Client: What is the starting design, and how does it sit?

Consultant: It is a nanobody against a DUF4251 domain-containing protein from Mucilaginibacter, possibly just one domain of it.

Target: MSKTIKTFIFILSFFLATQLSYGQKQLLSYEDMKYLIENNLGKADTFMVAKGYTITKSNIKKKTRTYMATMQGGTKSSVEVRADGRKIFVEIDTDDISQYNMIHNSIAQFLVTSGTVPADIQSYNVKDLGMIYISINDTVPYSPIRKDYDIHLVADKNITSYN

Nanobody: QVQLQESGGGLVQAGGSLRLSCAASGSISGAVQTGWYRQAPGKEREFVAAILRGGITNYADSVKGRFTISRDNAKNTVYLQMNSLKPEDTAVYYCAVLLDDDTGQPYWGQGTQVTVSS

Predicted structure:
């Protein structure tokens, strides 16, 4: 293998490693949402804290946890996990476009195009997760224009309820 | 319900150390999360450190490697060891305990002042 090819392979490997190191741990991926629906609330607590979130609410009657993080650049994400009988609900409220893109880019192919959902809500039938509903609202007072993203995952229960 | 009282704050020179204590009026061994937050004048309250029921700890990036949270369940007390203090660490430090009860909100102490002089 020529010296130039070995140098390119080393540089590419270094770039890939640094790309992974620079990824924000607070951004929830497709696989992170899968973890949340497959595990109990106690494991969700540990997982979300390791992702750089703080637990801000814990309600035993509502079977909920709420987590919050302030992202680099000052944007915020709020995540609620609720275990309700046979369903698990994960709600991400965020003004961070990178968080929206991380989810949307991984599910875009699952867009539901039937006329059974409201036009202002994008719906995705994601076989490994469940139904994902996204609504996007403009926040008028910002410059440049910011958007508020509300991402709801409704999954059939894949885990034993912690309660 | 739990009542929280912080202590150990004060004035310290940059590079110095302080140990904060948070005494709880009841058991905190089952708390979902026990932690420390701080608020500097004119800023929002910010996360500093937490310890989960299972013993996992988490730190804000700005304090990681300098601060250590610990818990003594027998004394119902949470500690924050603060080393290599900087003027930027100047704030009121609050103890917070999140119980898994039907209030849904953390219990907060009244806070203790930490002032780091240059």
């Amino acid at each position: 293998m020529s010296k130039t090819i070995k140098t390119f392979i080393f540089i590419l490997s270094f770039f890939l490693a640094t790309q992974l190191s620079y990824g924000q741990k607070q951004l929830l991926s497709y696989e992170d949402m899968k973890y949340l629906i497959e595990n109990n609330l106690g494991k969700a607590d540990t997982f979300m804290v390791a992702k750089g979130y703080t637990i801000t609410k814990s309600n035993i009657k509502k079977k909920t946890r709420t987590y919050m993080a302030t992202m680099q650049g000052g944007t915020k994400s709020s995540v609620e996990v609720r275990a309700d009988g046979r369903k698990i609900f994960v709600e991400i409220d965020t003004d961070d476009i990178s968080q929206y893109n991380m989810i949307h880019n991984s599910i875009a192919q699952f867009l539901v195009t039937s006329g059974t959902v409201p036009a202002d809500i994008q719906s995705y039938n994601v076989k490994d997760l469940g139904m994902i509903y996204i609504s996007i609202n403009d926040t008028v007072p910002y410059s440049p224009i910011r958007k508020d993203y509300d991402i709801h995952l409704v999954a059939d229960k894949n885990i034993t309820s912690y309660n | 319900q739990v009542q929280l009282q912080e202590s150990g704050g004060g004035l310290v020179q940059a590079g110095g150390s302080l140990r904060l204590s948070c005494a709880a009026s009841g058991s905190i061994s089952g708390a979902v999360q026990t932690g420390w937050y701080r608020q500097a004048p004119g800023k929002e309250r910010e996360f500093v450190a937490a310890i989960l029921r299972g013993g996992i700890t988490n730190y804000a990036d700005s304090v990681k490697g300098r601060f250590t949270i610990s818990r003594d369940n027998a004394k119902n007390t949470v500690y924050l060891q603060m080393n290599s203090l900087k003027p930027e660490d100047t704030a009121v430090y609050y103890c917070a305990v999140l119980l898994d009860d039907d209030t849904g909100q953390p219990y907060w102490g009244q806070g203790t002042q930490v002032t780091v002089s240059s």

Numbering is sequential along each chain, not by antibody convention. Structures and binding outcomes alike come from a model's predictions and scoring, not from experiments.

CDR3 lies along a target strand: binder L98 rests on target I55, K57 and S58, while binder D100 and D102 form salt bridges with target R65 and K61. In CDR1, V32 and Q33 meet target I55. In CDR2, L52 leans on the target helix at D45 and V49.

Client: What does the first step, D100R in CDR3, do?

Consultant: It is predicted to bind far more weakly, with no reliable pose. The aspartate hydrogen-bonds to target S58 and pairs with target R65, so arginine probably replaces attraction with repulsion.

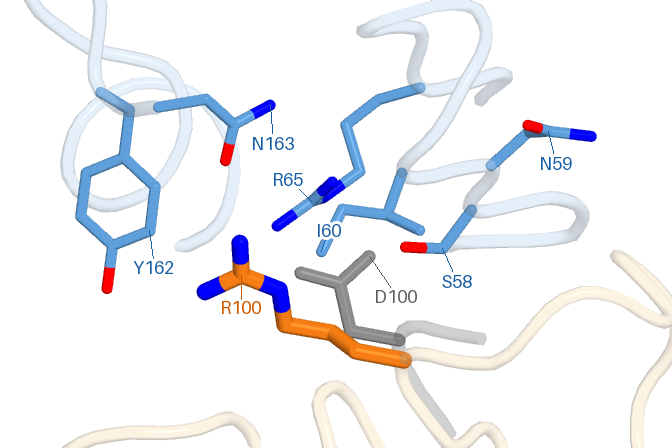
D100R on the starting pose near target S58 and R65, with the old side chain gray, the new orange and target residues blue. Only one of the repeated predictions is pictured each time, with dashes for its possible hydrogen bonds; only those that persist from model to model count as bonds in the text.

Client: And D102E, further along CDR3?

Consultant: A predicted gain, making it the incumbent. Glutamate keeps the salt bridge to target K61 and adds a backbone hydrogen bond to target N59, while binder Q105 settles against target K57. The longer side chain may let the loop sit better while still reaching the lysine.

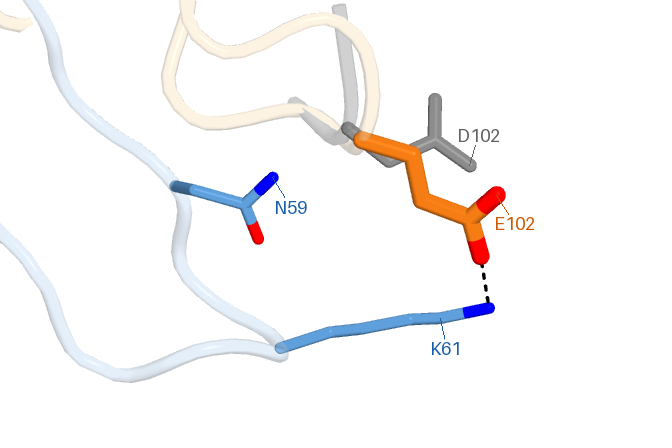
D102E with target N59 and K61.

Client: What about D100Q?

Consultant: It is predicted to diminish binding sharply, and no dependable pose emerges. In the incumbent, D100 engages target S58, R65 and the I60 backbone. Glutamine can hydrogen-bond but is longer and neutral, so avoiding repulsion is apparently not enough.

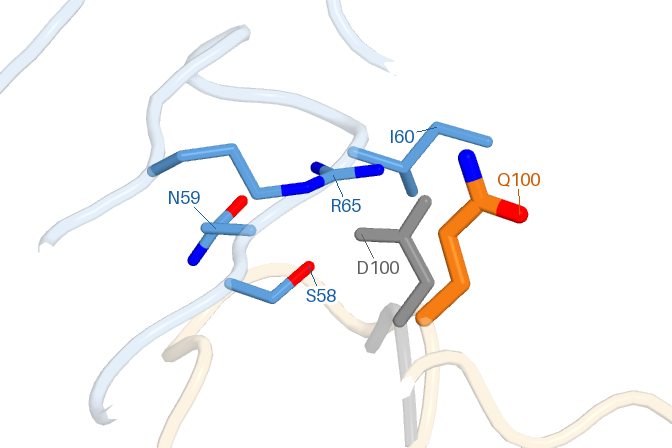
D100Q on the incumbent's pose, near target S58, I60 and R65.

Client: How does L99T+P106A, both in CDR3, fare?

Consultant: It is inferior by the score. Binder position 99 grazes target S58 either way, position 106 loses a faint touch on target T56, and binder Q105 leaves target K57. These residues may support the loop's shape, though their effects cannot be separated.

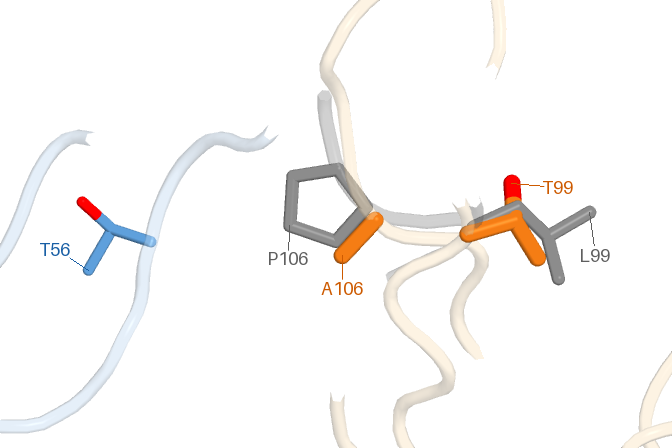
L99T+P106A with target T56.

Client: And D101E, in the middle of that loop?

Consultant: That is predicted to bind more weakly. The aspartate only brushes target S58, N59 and I60; glutamate makes no lasting contact, and the pose shifts. Such light contacts do not explain the loss.

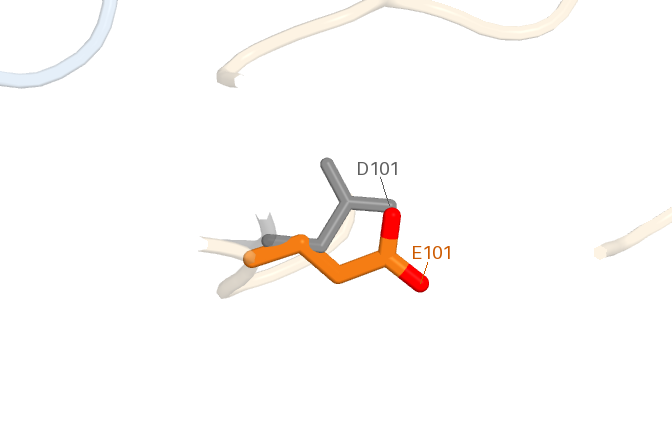
D101E, with the old binder laid onto the new pose.

Client: What of N58K+L98F+T103R+G104Y?

Consultant: A large predicted loss, without a trustworthy pose. In the incumbent, CDR2's N58 touches target V49, L98 covers target I55 through S58, T103 skims target N59, and G104 pairs backbones with target S58. Added bulk could crowd the strand, and positive charge may suit its lysines poorly.

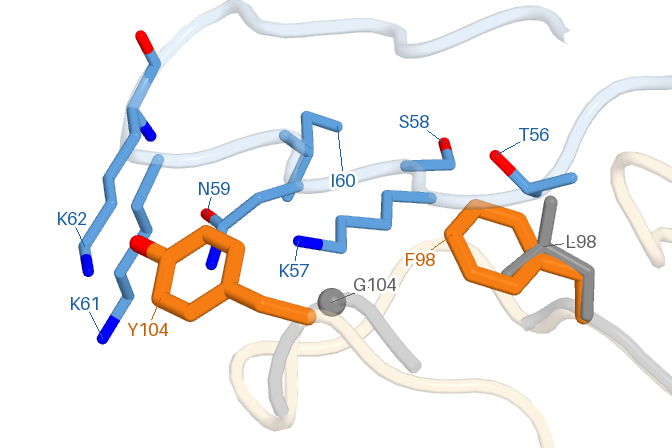
L98F+G104Y from this step on the incumbent's pose, along target T56 through K62.

Client: And L52Y+D100S+E102S+T103I?

Consultant: It is far inferior by the score and cannot be placed reliably. The serines remove the charges paired with target R65 and K61, a plausible cause. Tyrosine also enlarges a residue against the target helix, while T103 had little contact to lose.

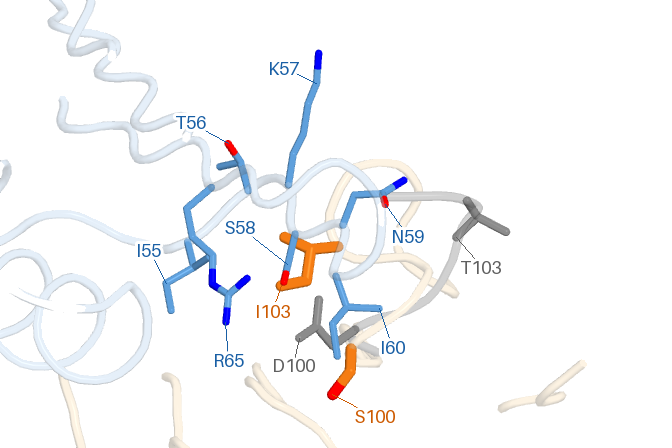
D100S+T103I from this step on the incumbent's pose, near target N59 and R65.

Client: What happens with V32L+G104D, in CDR1 and CDR3?

Consultant: The pair is predicted to boost binding and becomes the incumbent. Leucine still touches target I55 and also reaches target R65. Aspartate keeps glycine's backbone bond to target S58, adding a hydrogen bond to target N59 and a salt bridge to target K62. Together these seem to outweigh losing binder E102's salt bridge and Q105's packing.

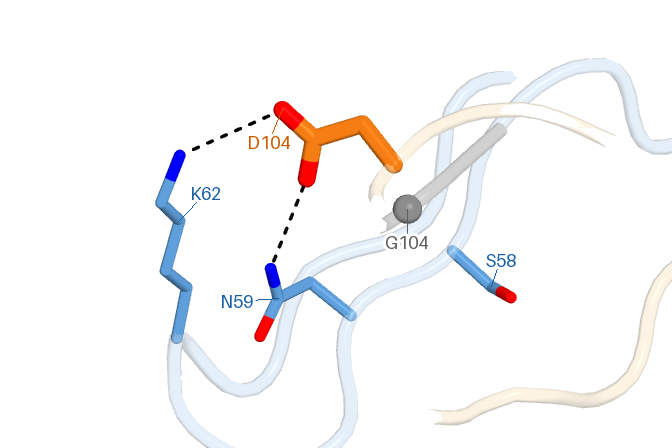
G104D from this step with target S58, N59 and K62.

Client: Next, I56N+D101P+E102R+D104G?

Consultant: Predicted binding falls steeply, leaving no credible pose. CDR2's I56 had rested on target T46. Proline lacks the amide hydrogen that D101 may use in its backbone bond with target I60, arginine puts a positive charge beside target K61, and glycine gives up the bridge to target K62. Any of these could contribute.

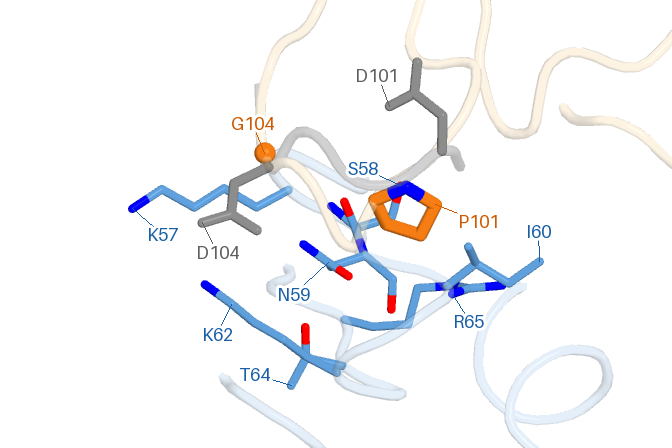
D101P+D104G from this step on the incumbent's pose, near target I60 and K62.

Client: How about L32V+L98Y+T103N+D104E?

Consultant: This is predicted to bind much more weakly. Valine only skims target I55 and R65, and position 103 stays peripheral. Tyrosine bonds to the target I55 backbone but leaves K57 and S58. Glutamate still bridges to target K62 but loses the hydrogen bond to N59. Binder E102 regains its salt bridge, yet D101 loses its backbone bond, suggesting that charge pairs cannot replace a close fit.

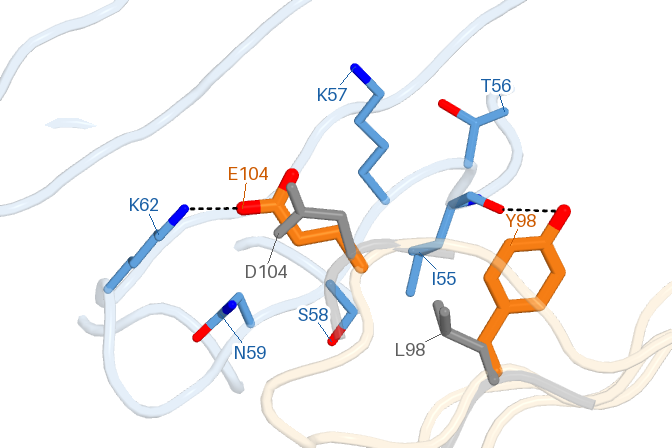
L98Y+D104E from this step with target I55 through N59 and K62.

Client: And L98F alone?

Consultant: A predicted loss. Leucine spans target I55, K57 and S58, whereas the ring sits on I55 and T56. Binder D100 loses its hydrogen bond to target S58, though CDR2 gains contacts. An aromatic ring appears to fit this strand less well than branched leucine.

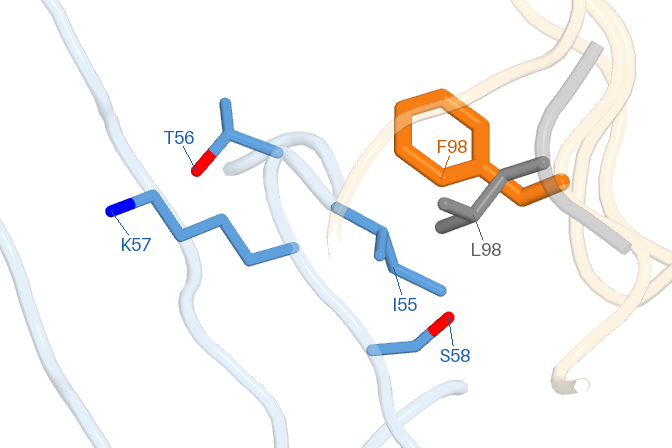
L98F with target I55 through S58.

Client: What does L32V+Q33R+I56S+T103N give?

Consultant: A heavy predicted loss, with no settled pose. The change shrinks residues resting on target I55, R65 and T46, and alters the lightly touching T103. It also replaces Q33, which hydrogen-bonds to the target I55 backbone; arginine may fit poorly there, but it is not isolated.

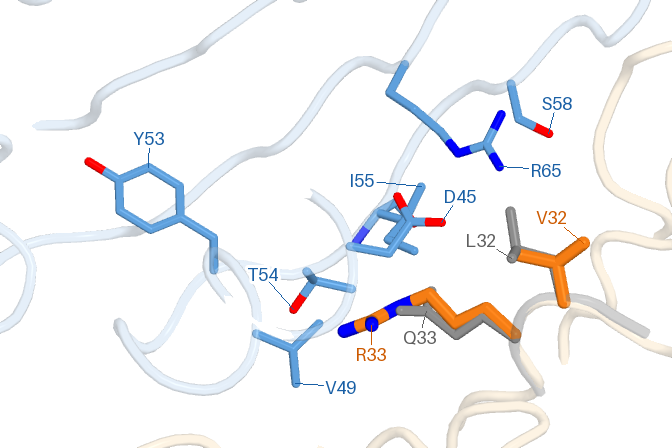
L32V+Q33R from this step on the incumbent's pose, near target I55 and R65.

Client: And L52P+L98P?

Consultant: That is predicted to diminish binding greatly, and the pose is uncertain. Binder L52 lies against target D45, V49 and I55, and L98 along the strand. Proline shortens both side chains and constrains the backbone, possibly distorting either loop.

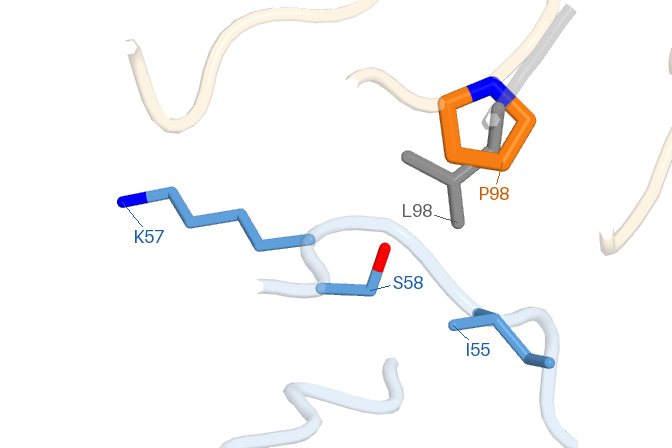
L98P from this step on the incumbent's pose, near target I55, K57 and S58.

Client: What about D104Y?

Consultant: It is about level by the score, so the incumbent stays. The pose differs, however: tyrosine lies against target K43 and T46, away from aspartate's partners S58, N59 and K62. The tie therefore does not show that a ring fits the original site.

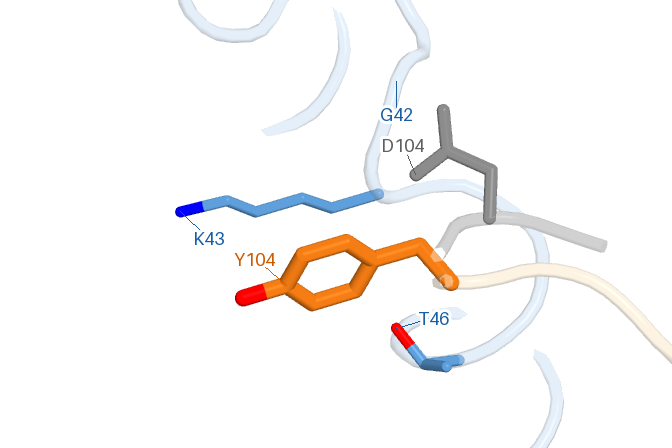
D104Y near target K43 and T46, with the old binder laid onto the new pose.

Client: How does L52S+I56G+L99I+Q105E do?

Consultant: It is superior by the score and becomes the incumbent. In CDR3, E105 turns a light touch on target K57 into a salt bridge, and I99 gains a backbone hydrogen bond to target S58. The smaller CDR2 residues give up packing on target D45, T46 and I55, perhaps making room for binder N58's new bond to the target V49 backbone. Binder E44 loses its bridge to target K76, and L32 leaves target I55. No single change can take the credit.

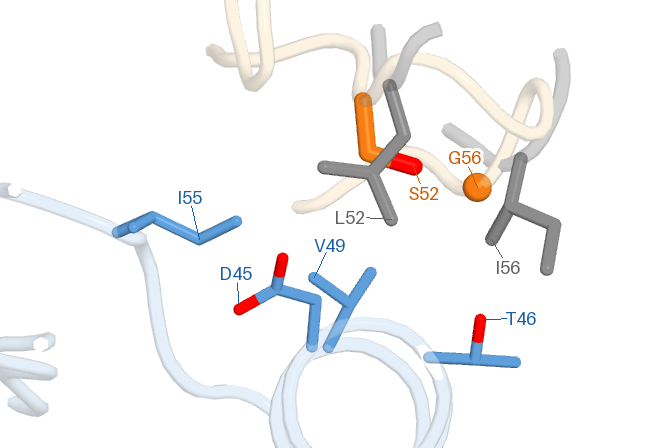
L52S+I56G from this step with target D45, T46, V49 and I55.

Client: And Q33F+G56S+D100E+E102D?

Consultant: It is predicted to bind far more weakly, with no convincing pose. Phenylalanine cannot make Q33's side-chain hydrogen bond, and serine adds bulk near target V49. Both acids keep their charge but change reach, which may matter where D100 fits among target S58, I60 and R65.

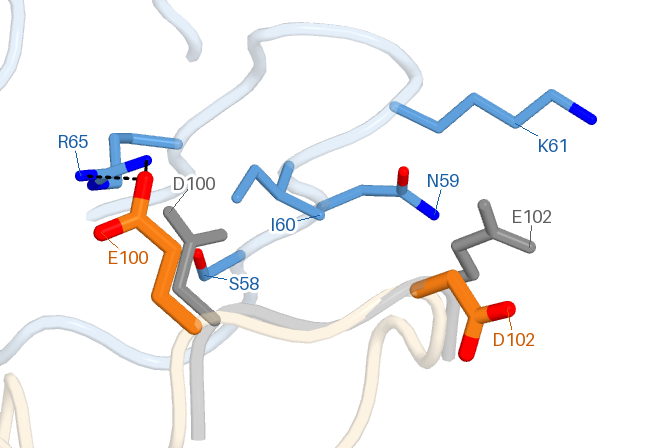
D100E+E102D from this step with target S58 through K61 and R65.

Client: What of S52D+D100V+D101E+E102Y?

Consultant: A large predicted loss, and the model cannot place it reliably. Valine and tyrosine remove acids facing target R65 and K61, D101E alters the residue bonded to target I60, and S52D puts charge against hydrophobic target V49. Losing D100 is a likely contributor, given its earlier replacements.

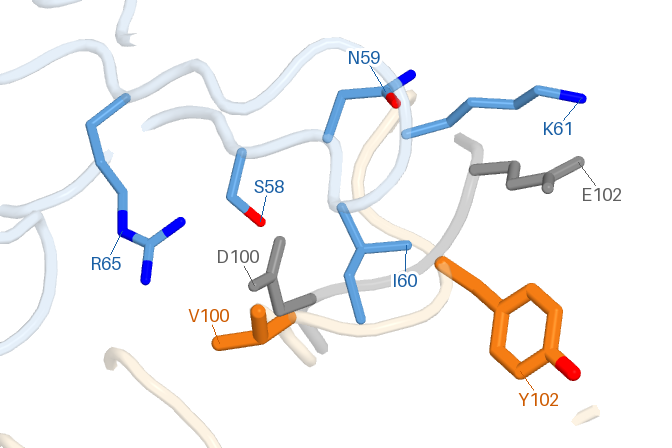
D100V+E102Y from this step on the incumbent's pose, near target K61 and R65.

Client: And D101F+D104Y?

Consultant: It is far inferior by the score, with no clear pose. Rings replace aspartates whose backbones pair with target I60 and S58, and the bridge to target K62 goes. Since D104Y alone tied on an earlier incumbent, D101F or the combination may be responsible.

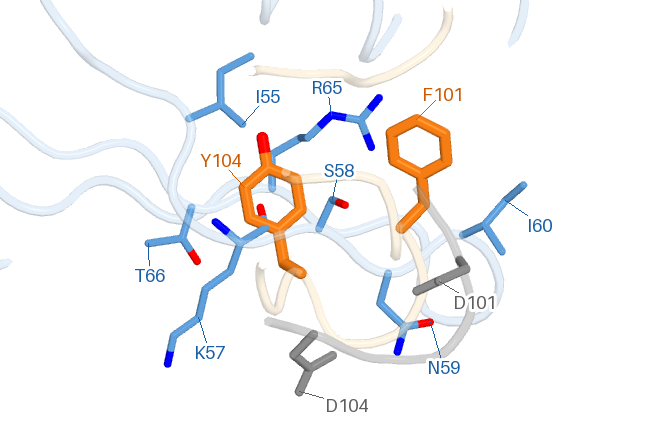
D101F+D104Y on the incumbent's pose, near target S58, N59 and I60.

Client: Which design is best overall?

Consultant: The one carrying V32L+L52S+I56G+L99I+D102E+G104D+Q105E. It is predicted to bind far more tightly than the start, with a confidently modelled interface.

Final sequence: QVQLQESGGGLVQAGGSLRLSCAASGSISGALQTGWYRQAPGKEREFVAAISRGGGTNYADSVKGRFTISRDNAKNTVYLQMNSLKPEDTAVYYCAVLIDDETDEPYWGQGTQVTVSS

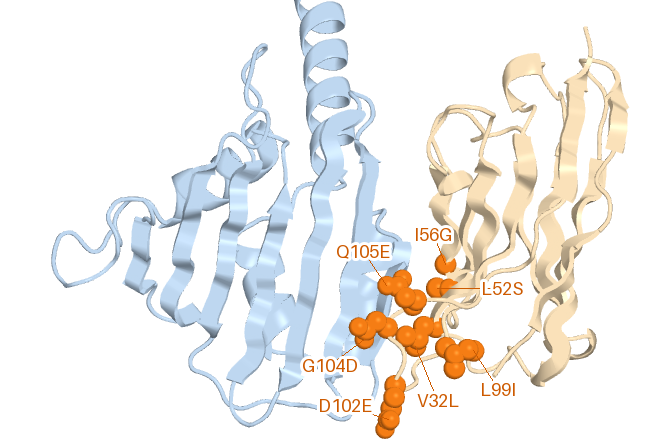
The final complex, target pale blue and binder pale orange, with side chains differing from the start as orange spheres.

Client: So what does this target want from a binder?

Consultant: The predictions favor an acidic CDR3 that follows the target's backbone around S58 to I60. Binder D100 faces target R65, and every variant replacing it fares far worse. Binder E102 lies against target K61, while D104 and E105 pair with target K62 and K57, though those last acids arrived alongside other changes.

They also favor aspartate at binder position 101, leucine at 98 against the strand, and glutamine at 33 to bond with the target I55 backbone. L32 rests on target R65, and small residues at binder 52 and 56 are accepted near the helix, where binder N58 hydrogen-bonds.

They disfavor positive charge in CDR3 and rings at 98, and prolines appear only in losing combinations. Even keeping the charge is no guarantee: glutamate is a predicted gain at 102 but a predicted loss at 101.